Side-chain swaps in a minibinder for a Steinernema fatty-acid-binding protein

A binder at this site must cover exposed methionines while accommodating the backbone groups and charged side chains that surround them. The target is a cytosolic fatty-acid-binding domain protein from Steinernema, and the binder is a three-helix protein of 76 residues. All structures and outcomes here come from computation, not experiment.

Target sequence: MCENFIGKWKLVDSENFESYLKEIGVGMMTREMLENTKLLLEVSIDGDKVKMQSTTPVKSHTMEFKLDEETEYDTIDGRKMKAAFEIVDGKLLQHEEPTTSGYTTSSDIIRWIEDDKLIVKLESHGVISKRIYEKQ

Starting binder: QTLEELKQLHLRPVRAIARRLRRRGVRFTPRQARAQAESFLRYIRSQREALGPTAAEAARFEREFRREFVAELLKR

Computed backbone of the complex, before any changes:
């Protein structure tokens, strides 16, 4: 169940994110933009839909999904991906794969709550980033 | 918010980033600058709830943004 993720979350720590973005093929200017961006994440549930809205000073990015249902979406960094989001042992697992030939790298994203913080681990081909959010 | 305001909102940080990179000796070829512009436009599209009321306005935004973005990266 995704209820533990509901809330407004402010990004407070980011480790190795630029290297992760480079591994998944995100361009240099986009990586510079994302690395220096203050990020607010809002997670909400409407019926069986989970909504994740990321807000920066510039604009917002929204994605919606239903658990265990393959969903196609644009990532915040501009890749077109697909994944089925799953809850396993209280963690939200997202194995995403490209939907277009221009982006060939898959990625694993795992989200969980630890000490009242939202932890996000991102991994592609052994390159790992860890991002930490605090509840507003 | 007008398309011009949105364009400048995104170009302002691009200019800051580009200046910082130039000071550190990073240079782009025209091909590299165009590739960066396409990647950055994908980022803008993914964060946009609306670029404008019409496809023509969105296309104009992208042409103008690309032109100014590339020009910025090619500054010496």
């Amino acid at each position: 169940m995704c209820e533990n993720f509901i809330g407004k979350w402010k990004l407070v720590d980011s480790e190795n994110f630029e290297s992760y973005l480079k591994e998944i093929g995100v361009g240099m200017m986009t990586r510079e933009m994302l690395e220096n961006t203050k990020l607010l994440l809002e997670v909400s549930i409407d019926g069986d839909k989970v909504k994740m809205q990321s807000t920066t000073p510039v604009k917002s990015h929204t994605m919606e999904f239903k658990l265990d249902e393959e969903t196609e979406y644009d990532t915040i960094d501009g890749r077109k991906m697909k994944a089925a989001f799953e809850i396993v042992d209280g963690k939200l697992l997202q194995h995403e794969e490209p939907t277009t030939s221009g982006y060939t790298t898959s990625s694993d994203i795992i989200r969980w709550i630890e000490d009242d913080k939202l932890i996000v681990k991102l991994e592609s081909h052994g390159v790992i980033s860890k991002r930490i959010y605090e509840k507003q | 918010q007008t398309l011009e305001e949105l364009k400048q909102l995104h170009l302002r940080p691009v200019r800051a980033i580009a200046r910082r990179l130039r000071r550190r000796g990073v240079r782009f070829t025209p091909r590299q600058a165009r590739a960066q512009a396409e990647s950055f436009l994908r980022y803008i599209r993914s964060q946009r709830e609306a670029l404008g009321p019409t496809a023509a306005e969105a296309a104009r935004f992208e042409r103008e943004f690309r032109r100014e973005f590339v020009a910025e990266l090619l500054k010496r």

At the start, binder Ile17, Phe40 and Tyr43 lie against a target helix bearing Met29, Thr30 and Met33, while binder Gln36, Ser39 and Ser46 hydrogen-bond to the target backbone. Each variant is made from and compared with the reference, the best design so far, and its swaps are kept only if it replaces that reference.

With Ser46→Tyr and Leu73→Trp, predicted binding is much weaker. In the reference, Ser46 hydrogen-bonds to the backbone of target Thr75 and Ile76, and Leu73 touches target Met29. The variant cannot be placed reliably, so crowding by the two rings is only a possibility.

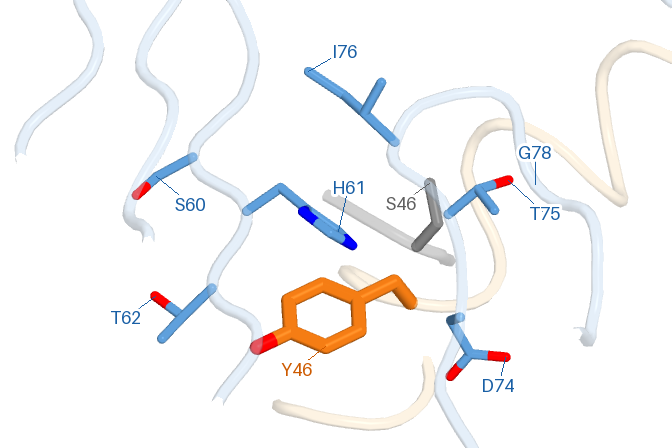
Ser46→Tyr near target Thr75 and Ile76, with the old side chain gray, the new one orange and target residues blue. The close-ups each come from a single predicted structure, whose polar contacts are dashed; only those that persist from model to model count as bonds in the text.

Gln47→Lys, Arg48→Lys and Phe69→Tyr bring a large predicted loss. Lys47 hydrogen-bonds to target Ser60, but Tyr69 only grazes target Met29, which the phenylalanine packed against. The binder shifts, and its first helix gains contacts with target Glu32 while giving up others with Val58 and Met33.

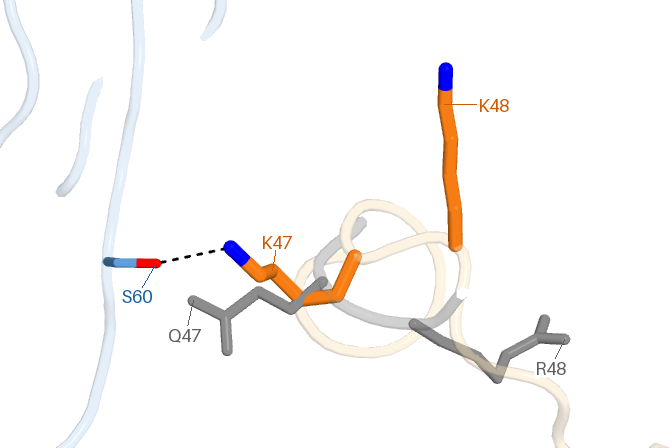
Gln47→Lys and Arg48→Lys near target Ser60, with the old binder overlaid on the new pose.

The variant with Leu9→Phe and Arg42→His comes out far behind in the prediction. Phe9 meets target Val58 as leucine did, and His42 brushes target Gly78, losing only a faint contact with Tyr103. Such small differences do not explain the result.

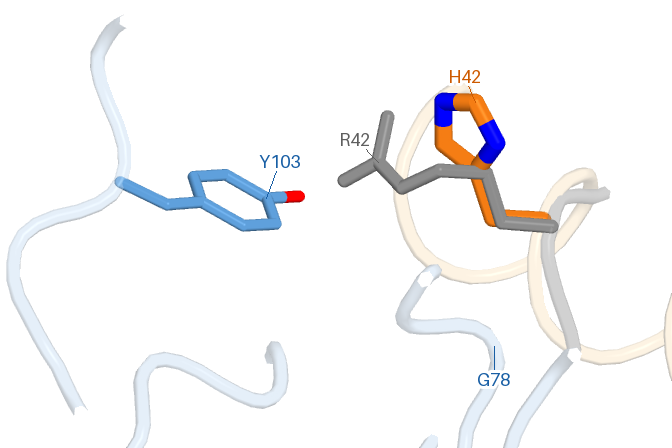
Arg42→His beside target Gly78 and Tyr103.

Phe40→Arg and Tyr43→Ile are expected to hurt greatly. The original rings together cover target Met29, Thr30, Met33, Leu34 and Asp77, and no dependable complex emerges without them. Placing a charge among methionines while shrinking the neighboring side chain is plausibly costly.

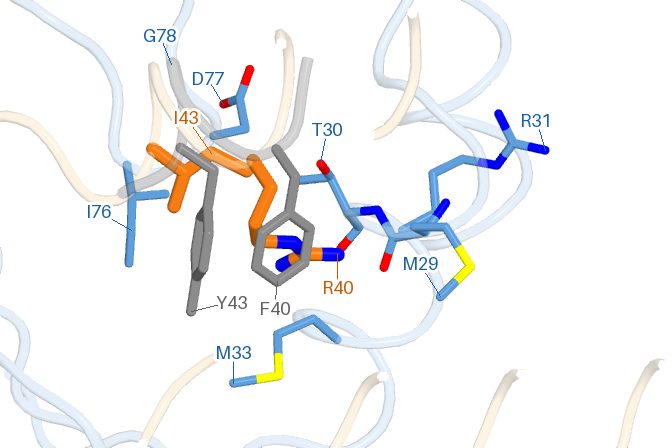
Phe40→Arg and Tyr43→Ile overlaid on the earlier pose, near target Met29, Thr30 and Met33.

With Ser39→Asn and Gln47→Asn, predicted binding is stronger. Asn39 keeps the serine's hydrogen bond to the backbone of target Gly27, packs against that residue and adds a bond to target Thr30. Asn47 largely withdraws from target Lys59 and Ser60. The amide at 39, able to donate and accept through separate atoms, seems the likelier contributor, though neither swap is tested alone. Both enter the reference.

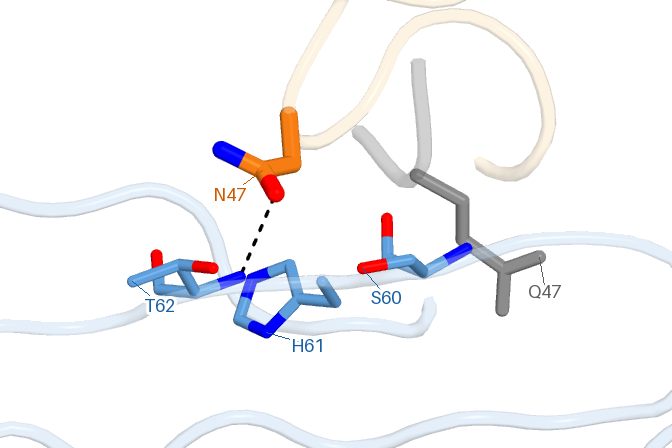
Gln47→Asn near target Ser60, His61 and Thr62, with the old binder overlaid on the new pose.

The variant carrying Arg20→Asp, Tyr43→Gln and Asn47→Ile is expected to be a much weaker binder. Its placement is uncertain. Aspartate may repel target Glu32, with which Arg20 formed a salt bridge, and glutamine lacks the ring that lay against target Thr30, Met33, Lys59 and Asp77.

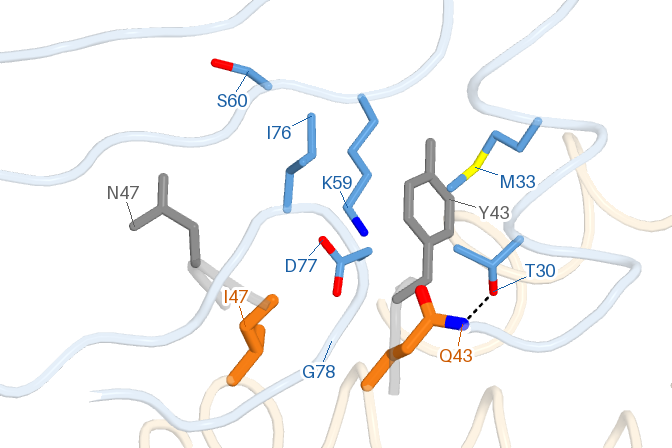
Tyr43→Gln and Asn47→Ile with target Thr30, Met33, Lys59 and Ser60.

Phe28→Ile, Asn39→Tyr and Leu73→Ser give a large predicted loss. They replace side chains that packed against target Met28 and Met29, along with the amide linking target Gly27 and Thr30. The model finds no trustworthy arrangement, and the blame cannot be divided.

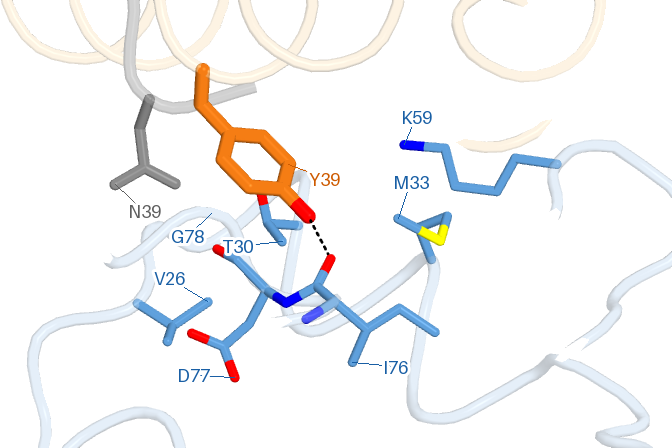
Asn39→Tyr among target Val26, Thr30 and Asp77.

After Arg20→Tyr and Phe28→Tyr, predicted binding is far weaker. Tyrosine cannot reproduce the salt bridge to target Glu32, and position 28 acquires a hydroxyl where it touched target Met28. Either could matter, but the modelled complex is too uncertain to tell.

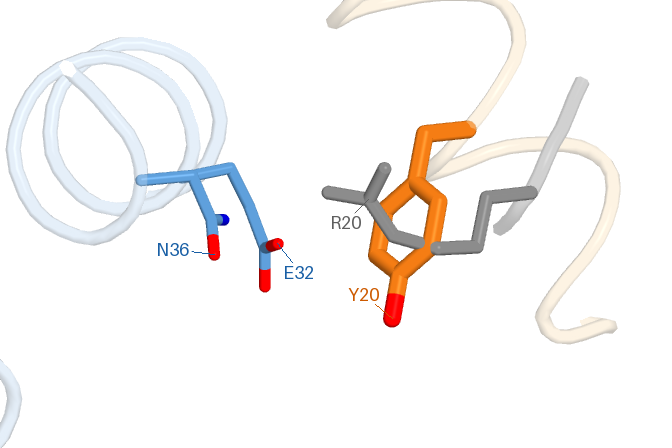
Arg20→Tyr overlaid on the earlier pose, near target Glu32 and Asn36.

Arg20→Lys, Phe28→Tyr and Gln36→Asn put the variant far behind in the prediction. Lys20 retains the charge but scarcely reaches target Glu32, while Tyr28 still meets target Met28. Binder Asn36 keeps the backbone hydrogen bonds to target Met28 and Met29 but loses the glutamine's packing. The missing salt bridge is one plausible cause.

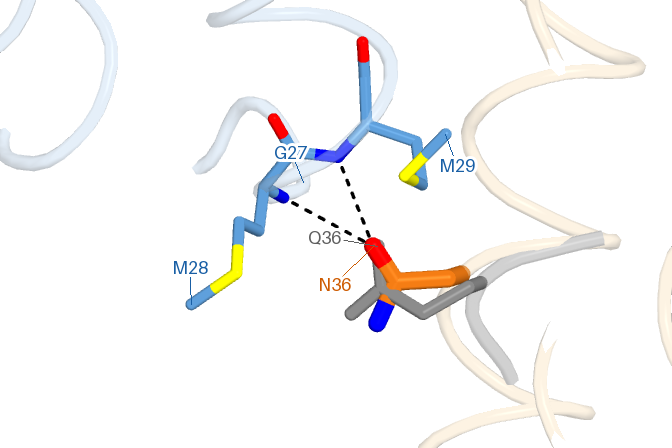
Gln36→Asn beside target Gly27, Met28 and Met29.

Val14→Phe and Ile17→Met are expected to hurt considerably. Phe14 packs against target Met29, which valine only brushed, and Met17 keeps the isoleucine's partners, target Met29, Glu32 and Met33. Binder Ser46, however, loses its hydrogen bond to target Ile76, so added bulk may disturb the fit elsewhere.

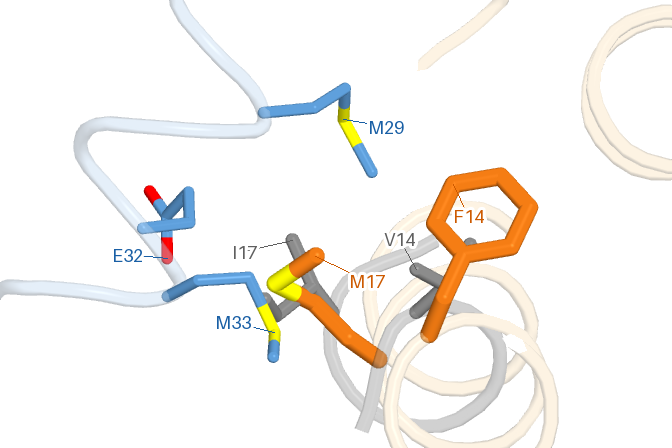
Val14→Phe and Ile17→Met with target Met29, Glu32 and Met33.

With Phe40→Leu and Tyr43→Ala, the predicted loss is large. Leu40 no longer reaches target Met29. Ala43 retains its backbone hydrogen bond to target Lys59 but packs only against target Asp77, and the bond from binder Ser46 to target Ile76 disappears. The smaller side chains probably cover too little of the target helix.

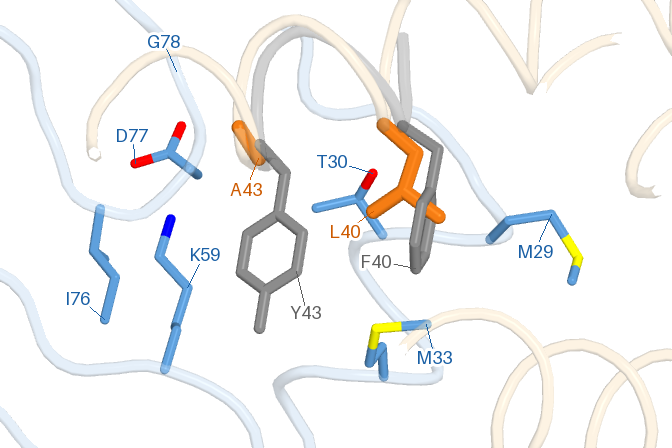
Phe40→Leu and Tyr43→Ala with target Met29, Met33, Lys59 and Asp77.

Phe40→Thr and Arg42→Ile are expected to make a much weaker binder. Thr40 keeps target Met33 but releases Met29 and Thr30, while Ile42 keeps target Gly78 but releases Tyr103. Binder Ser46 again loses its hydrogen bond. The result fits a need for a broad hydrophobic surface at position 40.

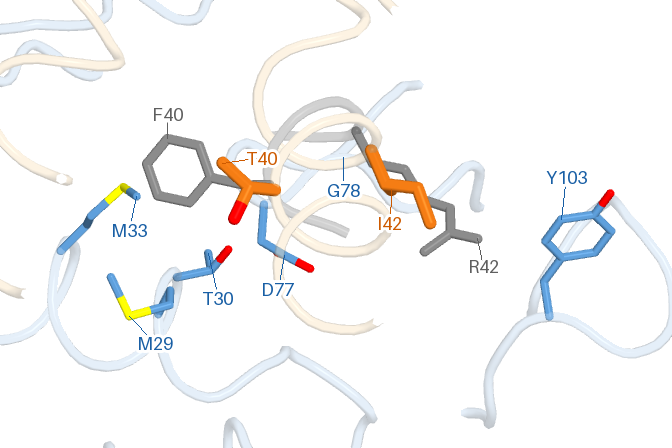
Phe40→Thr and Arg42→Ile with target Met29, Met33, Gly78 and Tyr103.

For Gln36→Ile with Tyr43→Glu, predicted binding is much weaker. No reliable binding geometry is found. An isoleucine side chain cannot hydrogen-bond to the backbone of target Met28 and Met29, and glutamate would put a negative charge near target Asp77, so both may contribute.

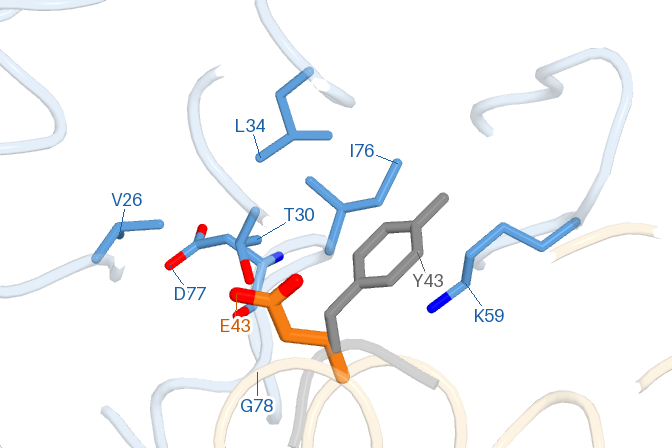
Tyr43→Glu overlaid on the earlier pose, near target Thr30, Lys59 and Asp77.

The variant with Gln36→Asn and Phe40→Trp comes out ahead in the prediction. Binder Asn36 preserves both backbone hydrogen bonds, and Trp40 presents a larger ring system to the same target Met29, Thr30 and Met33. Binder Leu21, Phe28 and Asn39 gain packing against target Glu32, Met29 and Val26 respectively, although binder Tyr43 leaves target Thr30. Fuller coverage by tryptophan is a reasonable inference, but its effect is not isolated. Both swaps are carried forward.

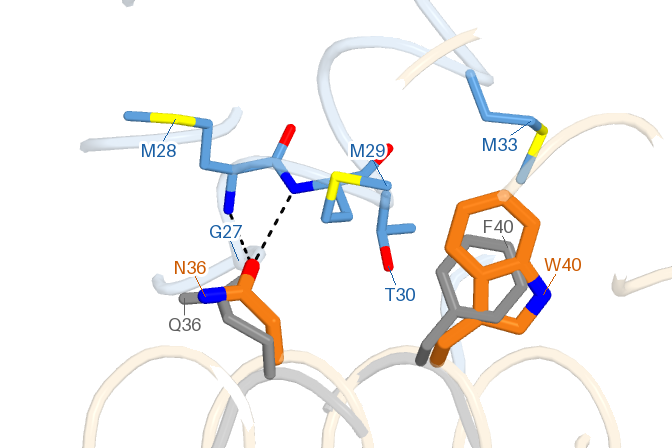
Gln36→Asn and Phe40→Trp with target Met28, Met29, Thr30 and Met33.

Gln1→Met and Asn47→Gln produce a large predicted loss. Position 1 has no lasting target contact in either form. In the current reference, Asn47 engages target His61, Thr62 and Asp74; Gln47 instead bonds to the backbone of target Val58 and rests against Lys59. Binder Ser46 loses its hydrogen bonds to target Lys59 and Ile76, and binder Tyr43 leaves target Asp77, which may contribute.

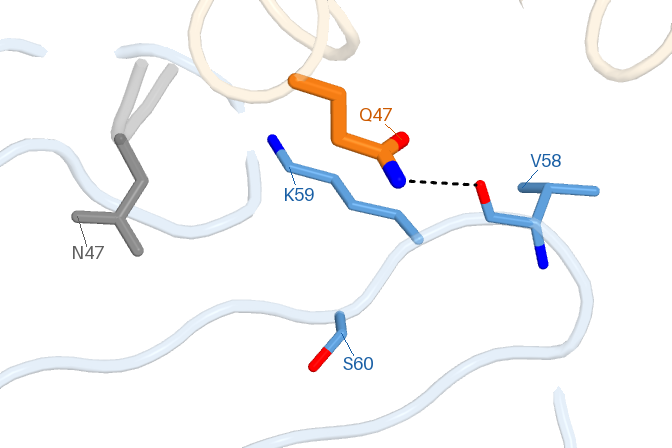
Asn47→Gln near target Val58, Lys59 and Ser60, with the old binder overlaid on the new pose.

Asn47→Gln, Arg48→Val and Ala58→Glu together are expected to help. Gln47 makes the same contacts as in the preceding variant, so these alone cannot explain either outcome, and binder Val48 and Glu58 have no steady partner on the target. Elsewhere, binder Arg42 gains a salt bridge to target Asp77, binder Asn39 a backbone bond to target Gly25, and binder Pro13 a contact with target Met33, while binder Tyr43 sheds some contacts. The benefit may therefore be indirect. This variant becomes the reference.

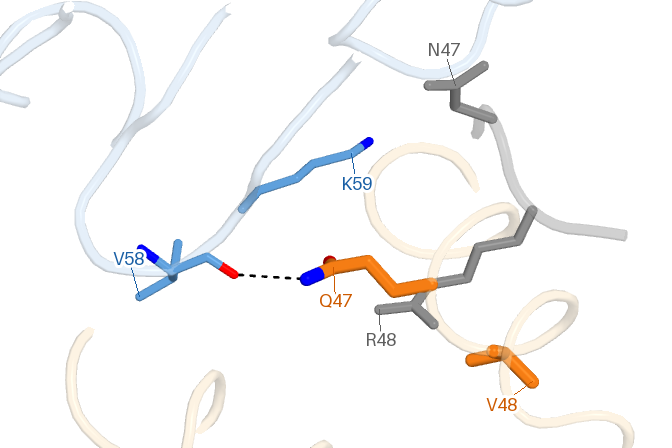
Asn47→Gln and Arg48→Val near target Val58 and Lys59, with the old binder overlaid on the new pose.

With His10→Ile, Val26→Thr and Asn39→Ser, predicted binding is weaker. Ile10 loses the histidine's contact with target Val58, while binder position 26 stays peripheral. Ser39 still bonds to target Gly27 and Thr30 but no longer reaches Gly25 or Val26. The salt bridge from binder Arg42 also goes, suggesting several modest costs.

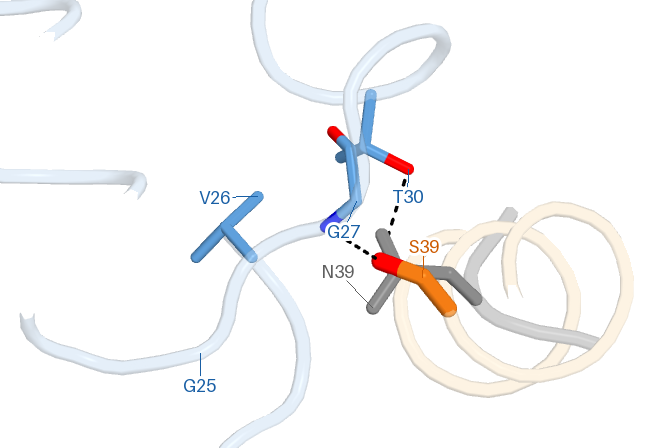
Asn39→Ser with target Gly25, Val26, Gly27 and Thr30.

His10→Phe and Pro13→Lys leave the variant far behind in the prediction. Lys13 touches target Met33 as proline did, but Phe10 only skims target Val58, and binder Leu9 parts from it. Binder Arg42 also loses its salt bridge. A less snug first helix may be partly responsible.

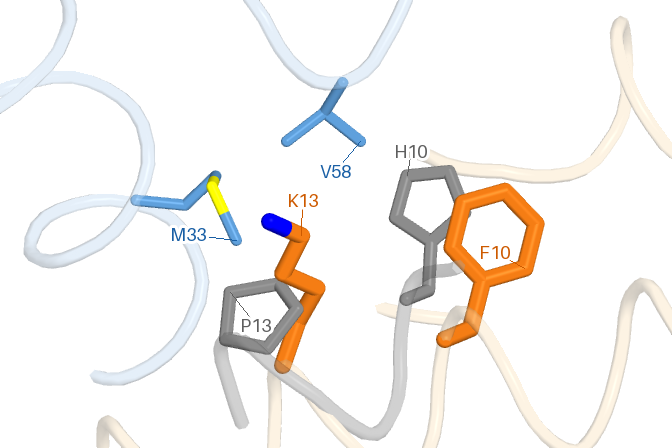
His10→Phe and Pro13→Lys with target Met33 and Val58.

Asn39→His and Arg45→Thr are expected to hurt substantially. His39 retains all of the asparagine's contacts, whereas Thr45 gives up the arginine's salt bridge to target Asp74 and its backbone bond to target Gly78. Binder Arg42 also separates from target Asp77 and Gly78. The lost charge pairs seem the likelier cause.

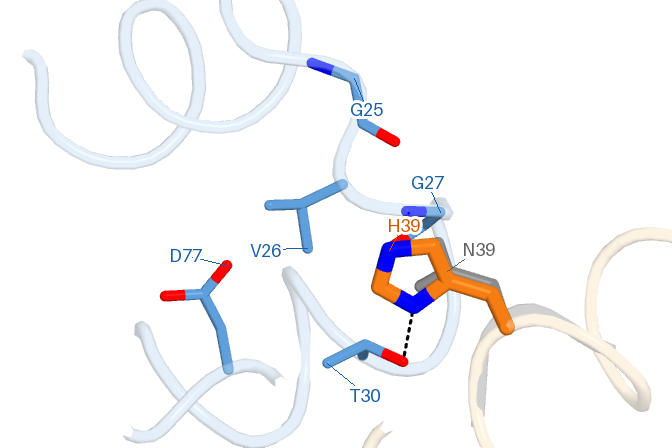
Asn39→His with target Gly25, Gly27, Thr30 and Asp77.

The best design overall carries Gln36→Asn, Ser39→Asn, Phe40→Trp, Arg48→Val and Ala58→Glu, with position 47 returned to glutamine. It is expected to be a much stronger binder than the start, and its interface is modelled with confidence.

Final binder: QTLEELKQLHLRPVRAIARRLRRRGVRFTPRQARANAENWLRYIRSQVEALGPTAAEEARFEREFRREFVAELLKR

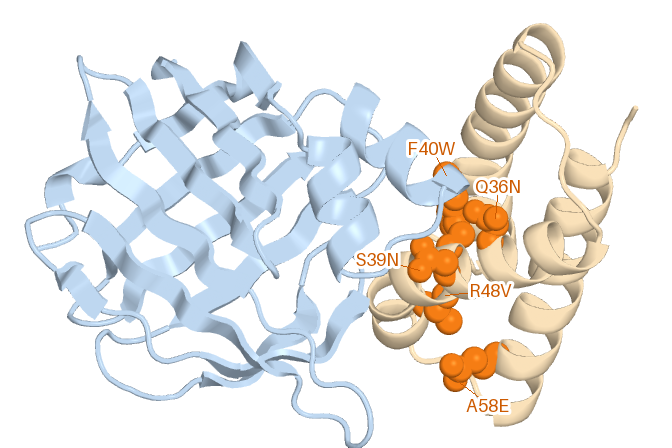
The final complex, with the target pale blue, the binder pale orange and side chains that differ from the start as orange spheres.

The predictions favor a hydrophobic cover over target Met28, Met29 and Met33, built from large aromatics at binder positions 40 and 43 and supported by Ile17, Phe28, Phe69 and Leu73. Beside it, they favor amides at binder positions 36 and 39 that hydrogen-bond to the target backbone between Gly25 and Met29. At the rim, binder Arg20, Arg42 and Arg45 pair with target Glu32, Asp77 and Asp74 respectively, while binder Leu9, His10 and Gln47 hold target Val58.

The predictions disfavor smaller or charged residues at binder positions 40 and 43, removal of the rim arginines, and added bulk at positions such as 14, 46 and 73. Because every variant combines swaps, these preferences describe patterns across designs, and the share of any single residue remains an inference.